Side-chain swaps in a nanobody against a Helicobacter pullorum formyltransferase family protein

The target is a formyltransferase family protein from Helicobacter pullorum: MLFPHRPYSKKSVSAESIAIRHRIPYRRCLSDMEIDGECDVYLVAGSNILSKKCVESKRIINAHPGIIPMVRGLDSFKWAIYEDKPLGVTLHYLSEETDKGEIISIMQTFIYEGDTIETLARRHYENEIYMLSNFLFYLENPTNYFVGIQECESKRRMGIVIEREMLNKVPLYVQRWKV

The starting binder is a nanobody, numbered sequentially along its chain: QVQLVESGGGSVQAGGSLRLSCAASGNIDRMWAMGWFRQAPGKEREGVAALFRFADSTYYADSVKGRFTVSLDNAKNTVYLQMNSLKPEDTALYYCAASRTLTSGGRFRPSEANYWGQGTQVTVSA

Predicted structure:
Amino acid sequence: MLFPHRPYSKKSVSAESIAIRHRIPYRRCLSDMEIDGECDVYLVAGSNILSKKCVESKRIINAHPGIIPMVRGLDSFKWAIYEDKPLGVTLHYLSEETDKGEIISIMQTFIYEGDTIETLARRHYENEIYMLSNFLFYLENPTNYFVGIQECESKRRMGIVIEREMLNKVPLYVQRWKV
Amino acid sequence: QVQLVESGGGSVQAGGSLRLSCAASGNIDRMWAMGWFRQAPGKEREGVAALFRFADSTYYADSVKGRFTVSLDNAKNTVYLQMNSLKPEDTALYYCAASRTLTSGGRFRPSEANYWGQGTQVTVSA
Repeated sequence: MLFPHRPYSKKSVSAESIAIRHRIPYRRCLSDMEIDGECDVYLVAGSNILSKKCVESKRIINAHPGIIPMVRGLDSFKWAIYEDKPLGVTLHYLSEETDKGEIISIMQTFIYEGDTIETLARRHYENEIYMLSNFLFYLENPTNYFVGIQECESKRRMGIVIEREMLNKVPLYVQRWKV
Repeated sequence: QVQLVESGGGSVQAGGSLRLSCAASGNIDRMWAMGWFRQAPGKEREGVAALFRFADSTYYADSVKGRFTVSLDNAKNTVYLQMNSLKPEDTALYYCAASRTLTSGGRFRPSEANYWGQGTQVTVSA
């Protein structure tokens, strides 16, 4: 992995420590099968792929770092750049099936003159955080389906050879997509 | 950053045709939406036709469906509006517009436009 798509930070505090400090209930689960169905909505903030049973039994909101259904799967930030596609974050419910009722909202990540892969990655990640932090606003103000957005194949984790090619494409990508 | 310049307006008798052109001074193939609006005297600006680049779809106002065609020539960096079977009701100032902002609902609204042309007058006499 040549470039992590989310900004690097040095971990200094555990999730448990944060929960104790802010008096937030905390429970450690060894798998998603241990999560109780007591909440109206669940948020994903950094997890492995959830089980089918978990996804089917709960209303789970995710902020995907790609414009669904155009940019799907792993490493969506990198694949969007590599394939010369627009950047955006999709707030959506998790589901086994893709249908029109899945998307809550999409926030475009704008690109500016002088952007680097680092500034793009930070802005894109800040958009992820913003959408999750403000999920109630988006639930109360849902955007209609973005009709007819091209559906593309779900992507796997980007291999190092293609990642190097993606990094070389960044200057041209910025030039083509800058506002 | 992007400038839009309309041309092709003019006067024509009812039943005639005109082709409006919108030349862009920038890369327009990365726009979410491109299209045409019009404003008749005493009326609000209304959407006429639009292309949605990443949705492979078009929008037409009901009043122009079947008569107007919007198209894009990437090589010339130009958007066209072919207007056939013109009616006096089509008389208006026509504006080209483009958006880098994601549009929704299968429409192109004035509030979504980032770039506007100056307008070109179309007059259709009875």

Every structure and effect on binding here is a computational prediction, not a measurement.

The first design combines Asp56Gly in CDR2 with Thr103Phe in CDR3. Asp56 has no steady contact, and Thr103 only grazes target Phe146. Predicted affinity rises above that of the start, and both swaps are kept. The binder shifts: Trp32 gains target Leu87 and Thr101 gains target Val179, while Phe54 loses a backbone hydrogen bond and Ala55 and Leu102 lose packing. Neither new residue makes a firm contact, so the benefit may come from this repositioning.

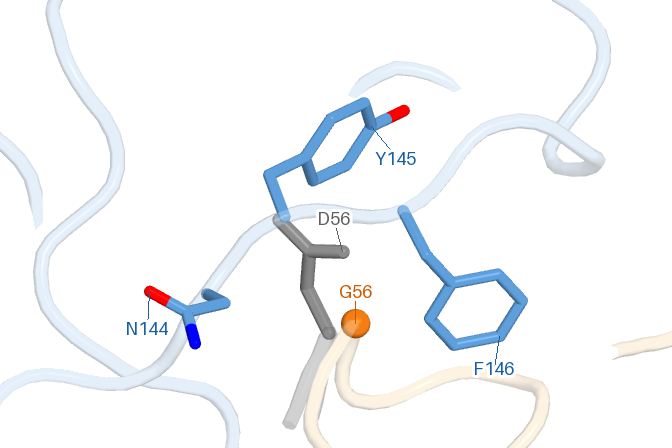
Asp56Gly near target Asn144, Tyr145 and Phe146, with the old binder laid onto the new pose (old side chain gray, new orange, target residues blue). In every panel, a dashed line is a polar contact in that particular model; the description keeps to bonds found in a majority of the models.

The next design carries Arg30Glu, Phe52Tyr, Gly56Asn and Arg100Leu. Arg30 in CDR1 forms a salt bridge with target Asp84 and rests against target Arg176 and Trp177. Arg100 in CDR3 hydrogen-bonds to target Gln108 and Lys178 and lies against target Val179, while Phe52 and Gly56 touch only lightly. The variant is predicted to bind far less tightly than the running best. It cannot be placed reliably. Setting a negative charge beside target Asp84 is a plausible cause, though no swap is isolated.

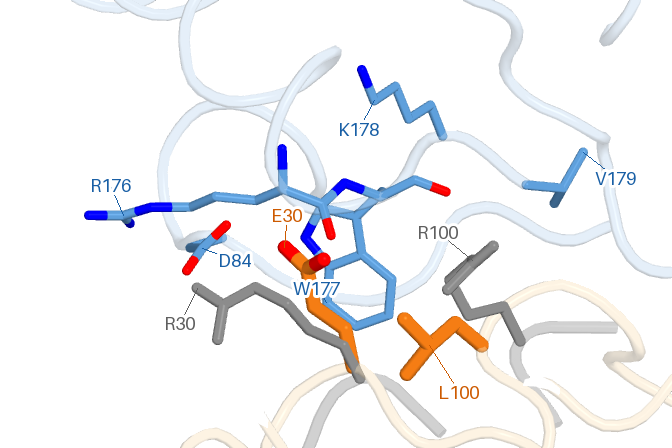
Arg30Glu and Arg100Leu, laid onto the earlier pose, with target Asp84, Arg176 and Val179.

Gly56Ile adds a branched side chain where glycine skims target Tyr145, Phe146 and Ile149. With it in place, the target is expected to be engaged about as well as by the running best, so glycine stays. Ile56 lies against target Phe146, but extra nonpolar contact here apparently adds little.

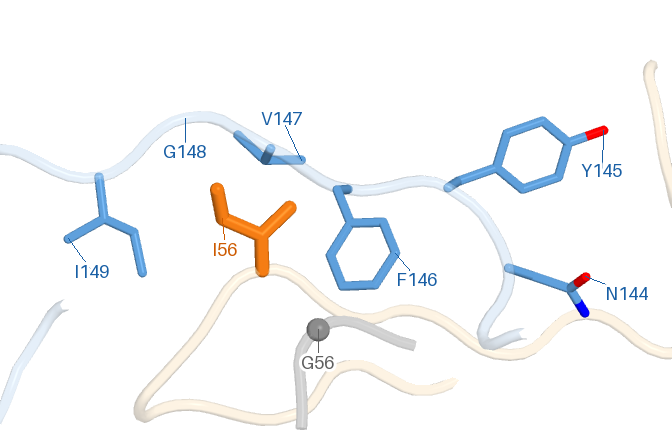
Gly56Ile beside target residues Asn144 to Ile149.

Arg100Met and Thr101Ser alter neighbours in CDR3. Arg100 meets target Gln108, Lys178 and Val179, and Thr101 sits against target Phe110 and Val179. This variant is modelled as a far worse binder than the running best. The backbone bond to target Gln108 and the contact with target Phe110 survive, but the others disappear. Removing arginine's polar tip, threonine's methyl group or both probably loosens the hold on the target's C-terminal end.

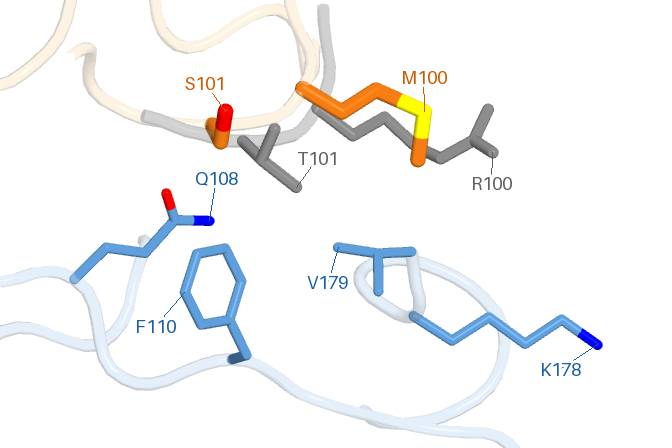
Arg100Met and Thr101Ser with target Gln108, Phe110, Lys178 and Val179.

Another design pairs Trp32Leu with Thr101Tyr. Trp32 in CDR1 covers target Ile67, Pro86, Leu87 and Gln108, while Thr101 meets target Phe110 and Val179. Predicted affinity sinks far below the running best, and no dependable pose emerges. Leucine may be too small to replace the indole ring, or tyrosine too large for threonine's space.

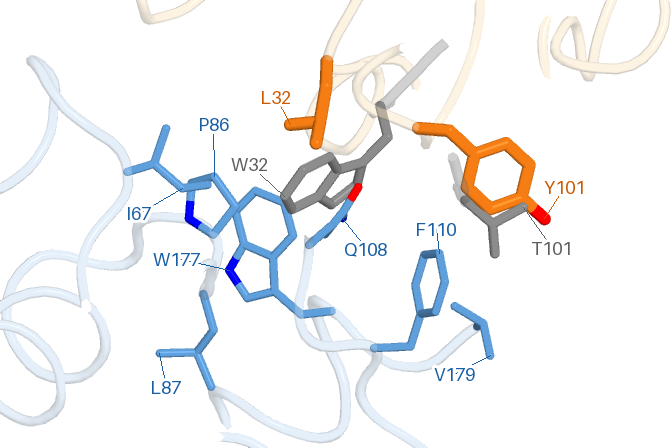
Trp32Leu and Thr101Tyr with target Ile67, Pro86, Phe110 and Val179.

Arg53Glu reverses a CDR2 charge that brushes target Ile149, and Leu102Trp enlarges a CDR3 residue whose backbone bonds to target Gln108. The variant is computed to bind far less tightly than the running best. Its placement is uncertain, so contacts cannot show whether charge or bulk is responsible.

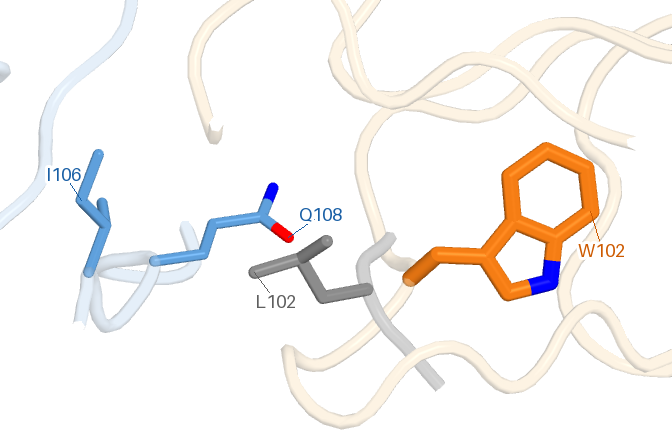
Leu102Trp with target Ile106 and Gln108.

Ala55His and Thr101Pro replace a CDR2 alanine that just reaches target Ile106 and the threonine lying on target Phe110 and Val179. With both in place, predicted engagement is far worse than for the running best, and the pose is unresolved. Proline restricts the backbone and could distort CDR3, although histidine may also contribute.

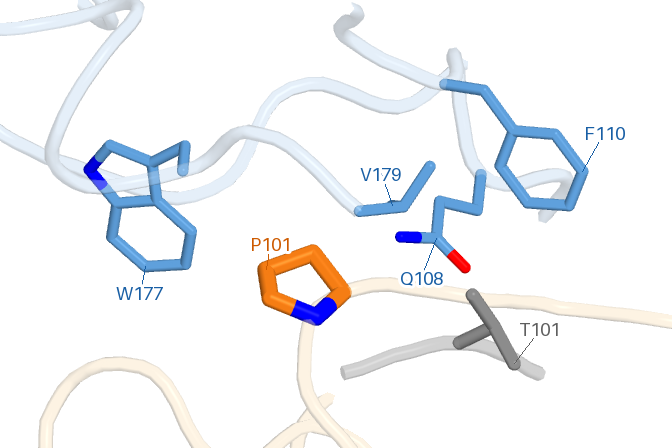
Thr101Pro, laid onto the earlier pose, with target Gln108, Phe110 and Val179.

Ala55Val alone enlarges the same alanine at the edge of target Ile106. The variant is modelled as a better binder than the running best and takes its place. Valine now presses against that isoleucine, suggesting that its additional methyl groups fill a small hydrophobic gap.

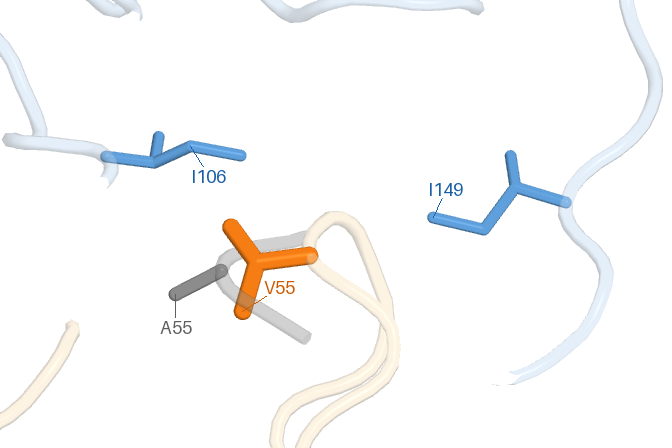
Ala55Val with target Ile106 and Ile149.

Val55Arg puts a long, charged side chain where valine meets target Ile106. Expected affinity falls below the running best. Arginine keeps that contact, but the salt bridge from Arg30 to target Asp84 is lost. The site seems to suit a compact nonpolar residue, with a longer one disturbing contacts elsewhere.

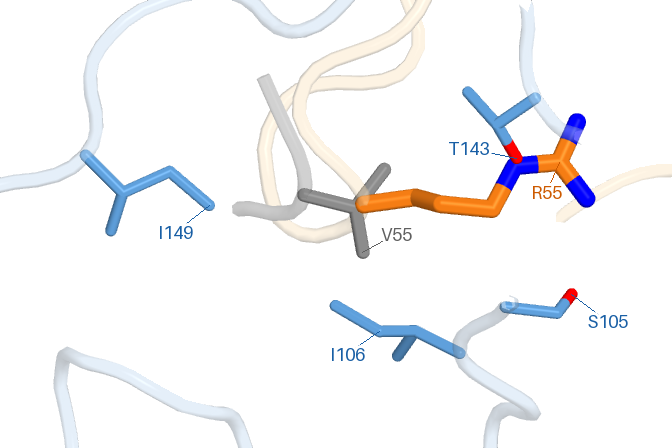
Val55Arg with target Ser105, Ile106, Thr143 and Ile149.

Ser57Val removes a hydroxyl from a CDR2 residue in light contact with target Thr143, Asn144 and Tyr145. The variant is predicted to bind less tightly than the running best. Valine does settle against target Tyr145, so the contacts do not explain the loss, but this polar stretch may prefer serine.

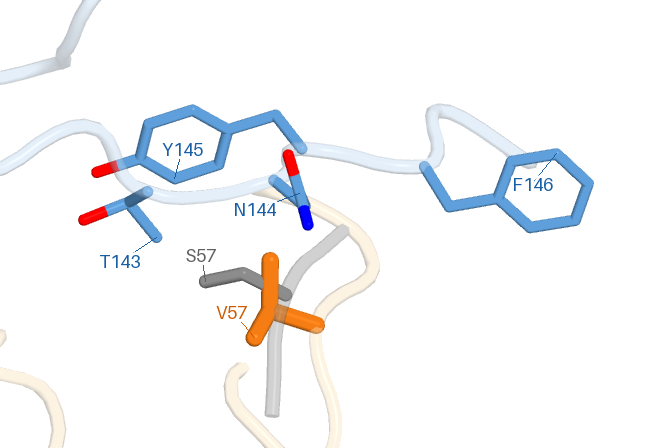
Ser57Val beside target residues Thr143 to Phe146.

Met34Leu, Phe52Lys, Arg53Gln and Gly56Lys come together. In the running best, Met34 in CDR1 and Phe52 in CDR2 lack steady contacts, Arg53 brushes target Ile149, and Gly56 shares a backbone hydrogen bond with target Phe146. With these swaps, the target is expected to be engaged better, and all four are carried forward. The lysines touch the target only lightly, and Leu34 and Gln53 make no steady contact, but Ser57 gains a hydrogen bond to target Asn144. The benefit may therefore be indirect, and no single swap can be credited.

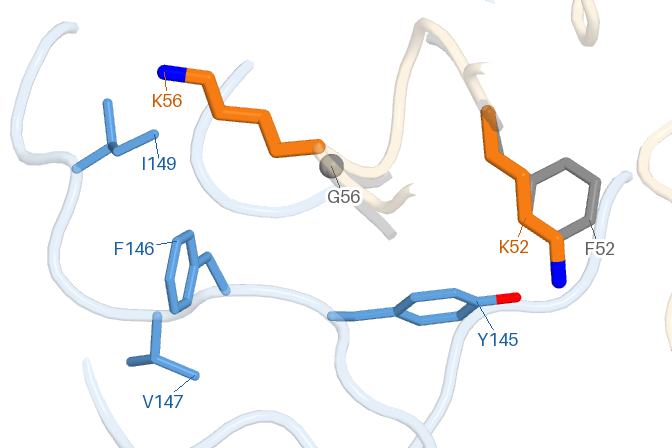
Gly56Lys and Phe52Lys with target Tyr145, Phe146, Val147 and Ile149.

Trp32Tyr changes the ring that covers target Ile67, Pro86 and Gln108. The variant is modelled as a worse binder than the running best. Tyrosine reaches target Trp177 and bonds to the backbone of target Leu87, yet gives up target Ile67. Ser57 also loses target Asn144 and Tyr145, and Thr101 loses target Val179. The broader indole probably seats the whole binder in a way that a new hydrogen bond cannot replace.

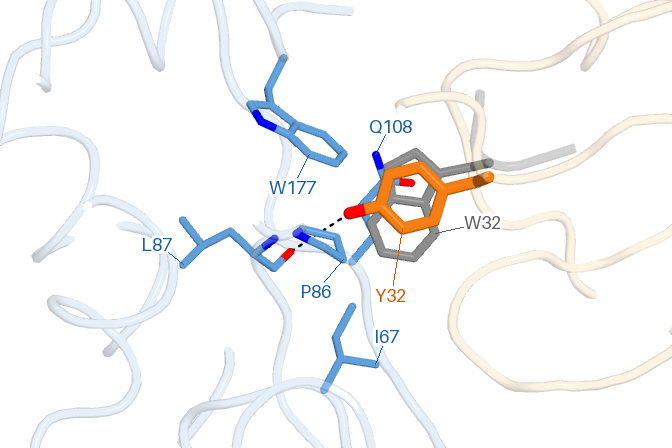
Trp32Tyr with target Ile67, Pro86, Leu87, Gln108 and Trp177.

Lys52Asn shortens and neutralises a side chain that grazes target Tyr145. Predicted affinity drops below the running best. Asn52 has no steady contact, and although Lys56 gains a backbone bond with target Phe146, Ser57 loses its bond to target Asn144. Either length or charge could matter.

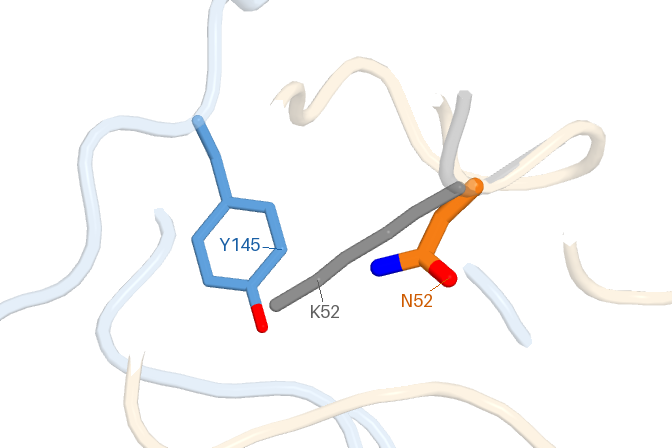
Lys52Asn with target Tyr145.

Lys52Gln also removes the charge beside target Tyr145 but keeps more length. The variant is computed to bind about as tightly as the running best, and lysine stays. Glutamine still grazes that tyrosine, and Thr58 gains a backbone hydrogen bond to target Asn144. Set beside asparagine, this suggests that reach matters more than charge.

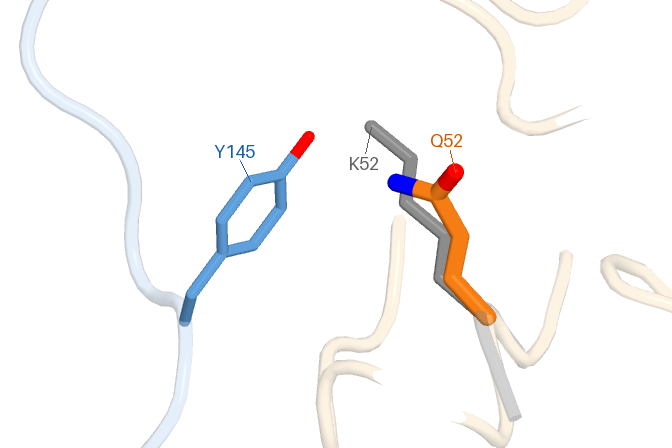
Lys52Gln with target Tyr145.

Leu34Met, Lys52Phe, Val55Ala and Lys56Asp restore four starting residues. Leu34 has no steady contact, the lysines skim target Asn144 to Phe146, and Val55 rests on target Ile106 and Tyr145. With these in place, predicted engagement is far worse than for the running best. The binder shifts, bringing Phe52 and Ala55 onto target Phe146, while Ser57 loses target Asn144 and Tyr145 and Thr101 loses target Val179. Losing valine probably contributes, and since the pose also moves when Asp56 is first removed, aspartate may favor a poorer seating.

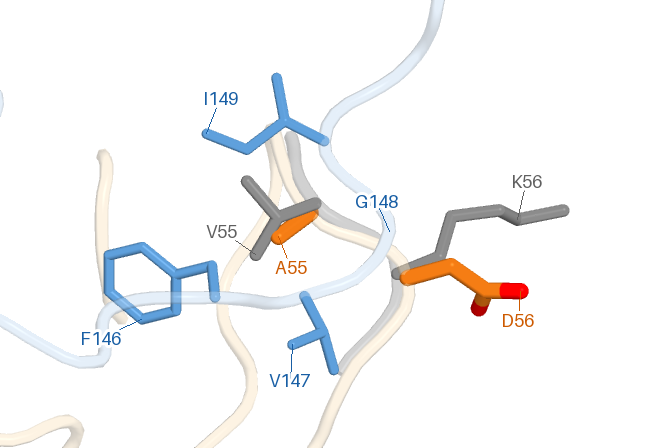
Val55Ala and Lys56Asp beside target Phe146 to Ile149, with the old binder laid onto the new pose.

Trp32Phe and Val55Thr alter the ring on target Ile67, Pro86 and Gln108 and the valine on target Ile106 and Tyr145. The variant is modelled as a far worse binder than the running best, with no trustworthy pose. A smaller ring and a hydroxyl in place of a methyl group may each weaken nonpolar packing.

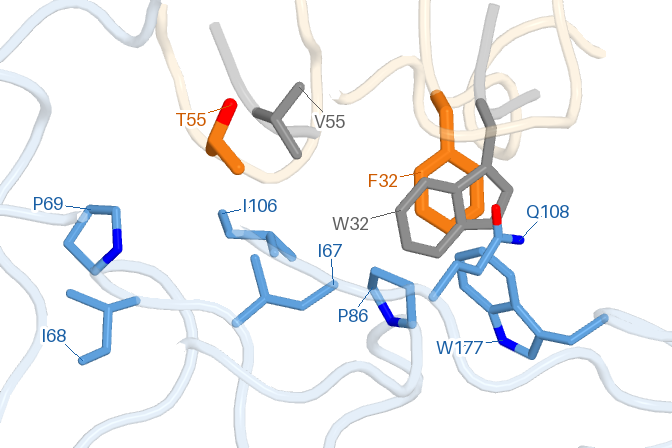
Trp32Phe and Val55Thr with target Ile67, Pro86, Ile106 and Gln108.

Trp32Met replaces the same ring, while Arg100Lys changes the residue meeting target Gln108 and Val179. Expected affinity sinks far below the running best. Lys100 keeps both contacts and bonds to the backbone of target Lys178, whereas Met32 loses target Ile67. As with Trp32Tyr, Ser57 loses target Asn144 and Thr101 loses target Val179, which points toward position 32 without clearing the lysine.

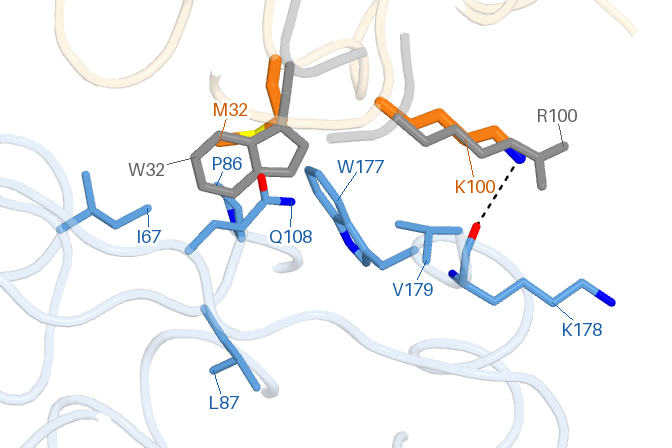
Trp32Met and Arg100Lys with target Ile67, Pro86, Gln108, Lys178 and Val179.

The best design overall is the eleventh, predicted to bind far better than the start. It carries Met34Leu, Phe52Lys, Arg53Gln, Ala55Val, Asp56Lys and Thr103Phe: QVQLVESGGGSVQAGGSLRLSCAASGNIDRMWALGWFRQAPGKEREGVAALKQFVKSTYYADSVKGRFTVSLDNAKNTVYLQMNSLKPEDTALYYCAASRTLFSGGRFRPSEANYWGQGTQVTVSA

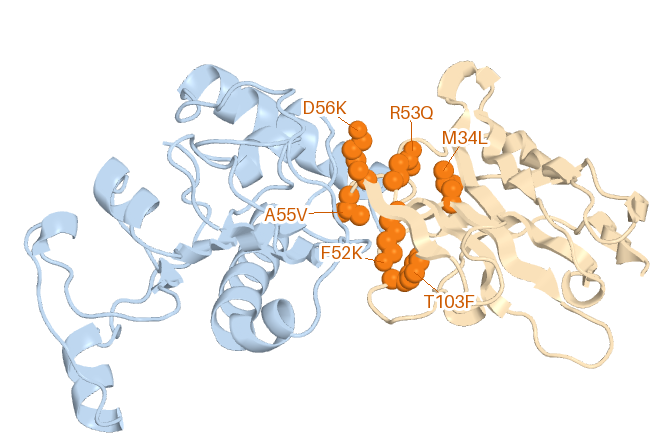
The final complex, with the target pale blue, the binder pale orange and side chains that differ from the start as orange spheres.

The predictions favor a binder that holds this target with all three loops. In CDR1, they favor tryptophan at 32 across target Ile67, Pro86 and Gln108, with Arg30 paired to target Asp84. In CDR2, the aromatic Phe54, never varied, covers target Met70, Pro86 and Trp177. The preferred neighbours are a compact hydrophobic residue at 55 against target Ile106, a small polar serine at 57 for target Asn144, and lysine or glutamine over asparagine at 52. In CDR3, Arg100 and Leu102 make backbone bonds to target Gln108, and the small, branched Thr101 fits against target Phe110 and Val179, although these three, like Arg30, are varied only in combinations. The predictions disfavor shrinking Trp32, placing arginine at 55 or valine at 57, and disturbing positions 100 to 102. An added contact is not enough, particularly when it costs others across the interface.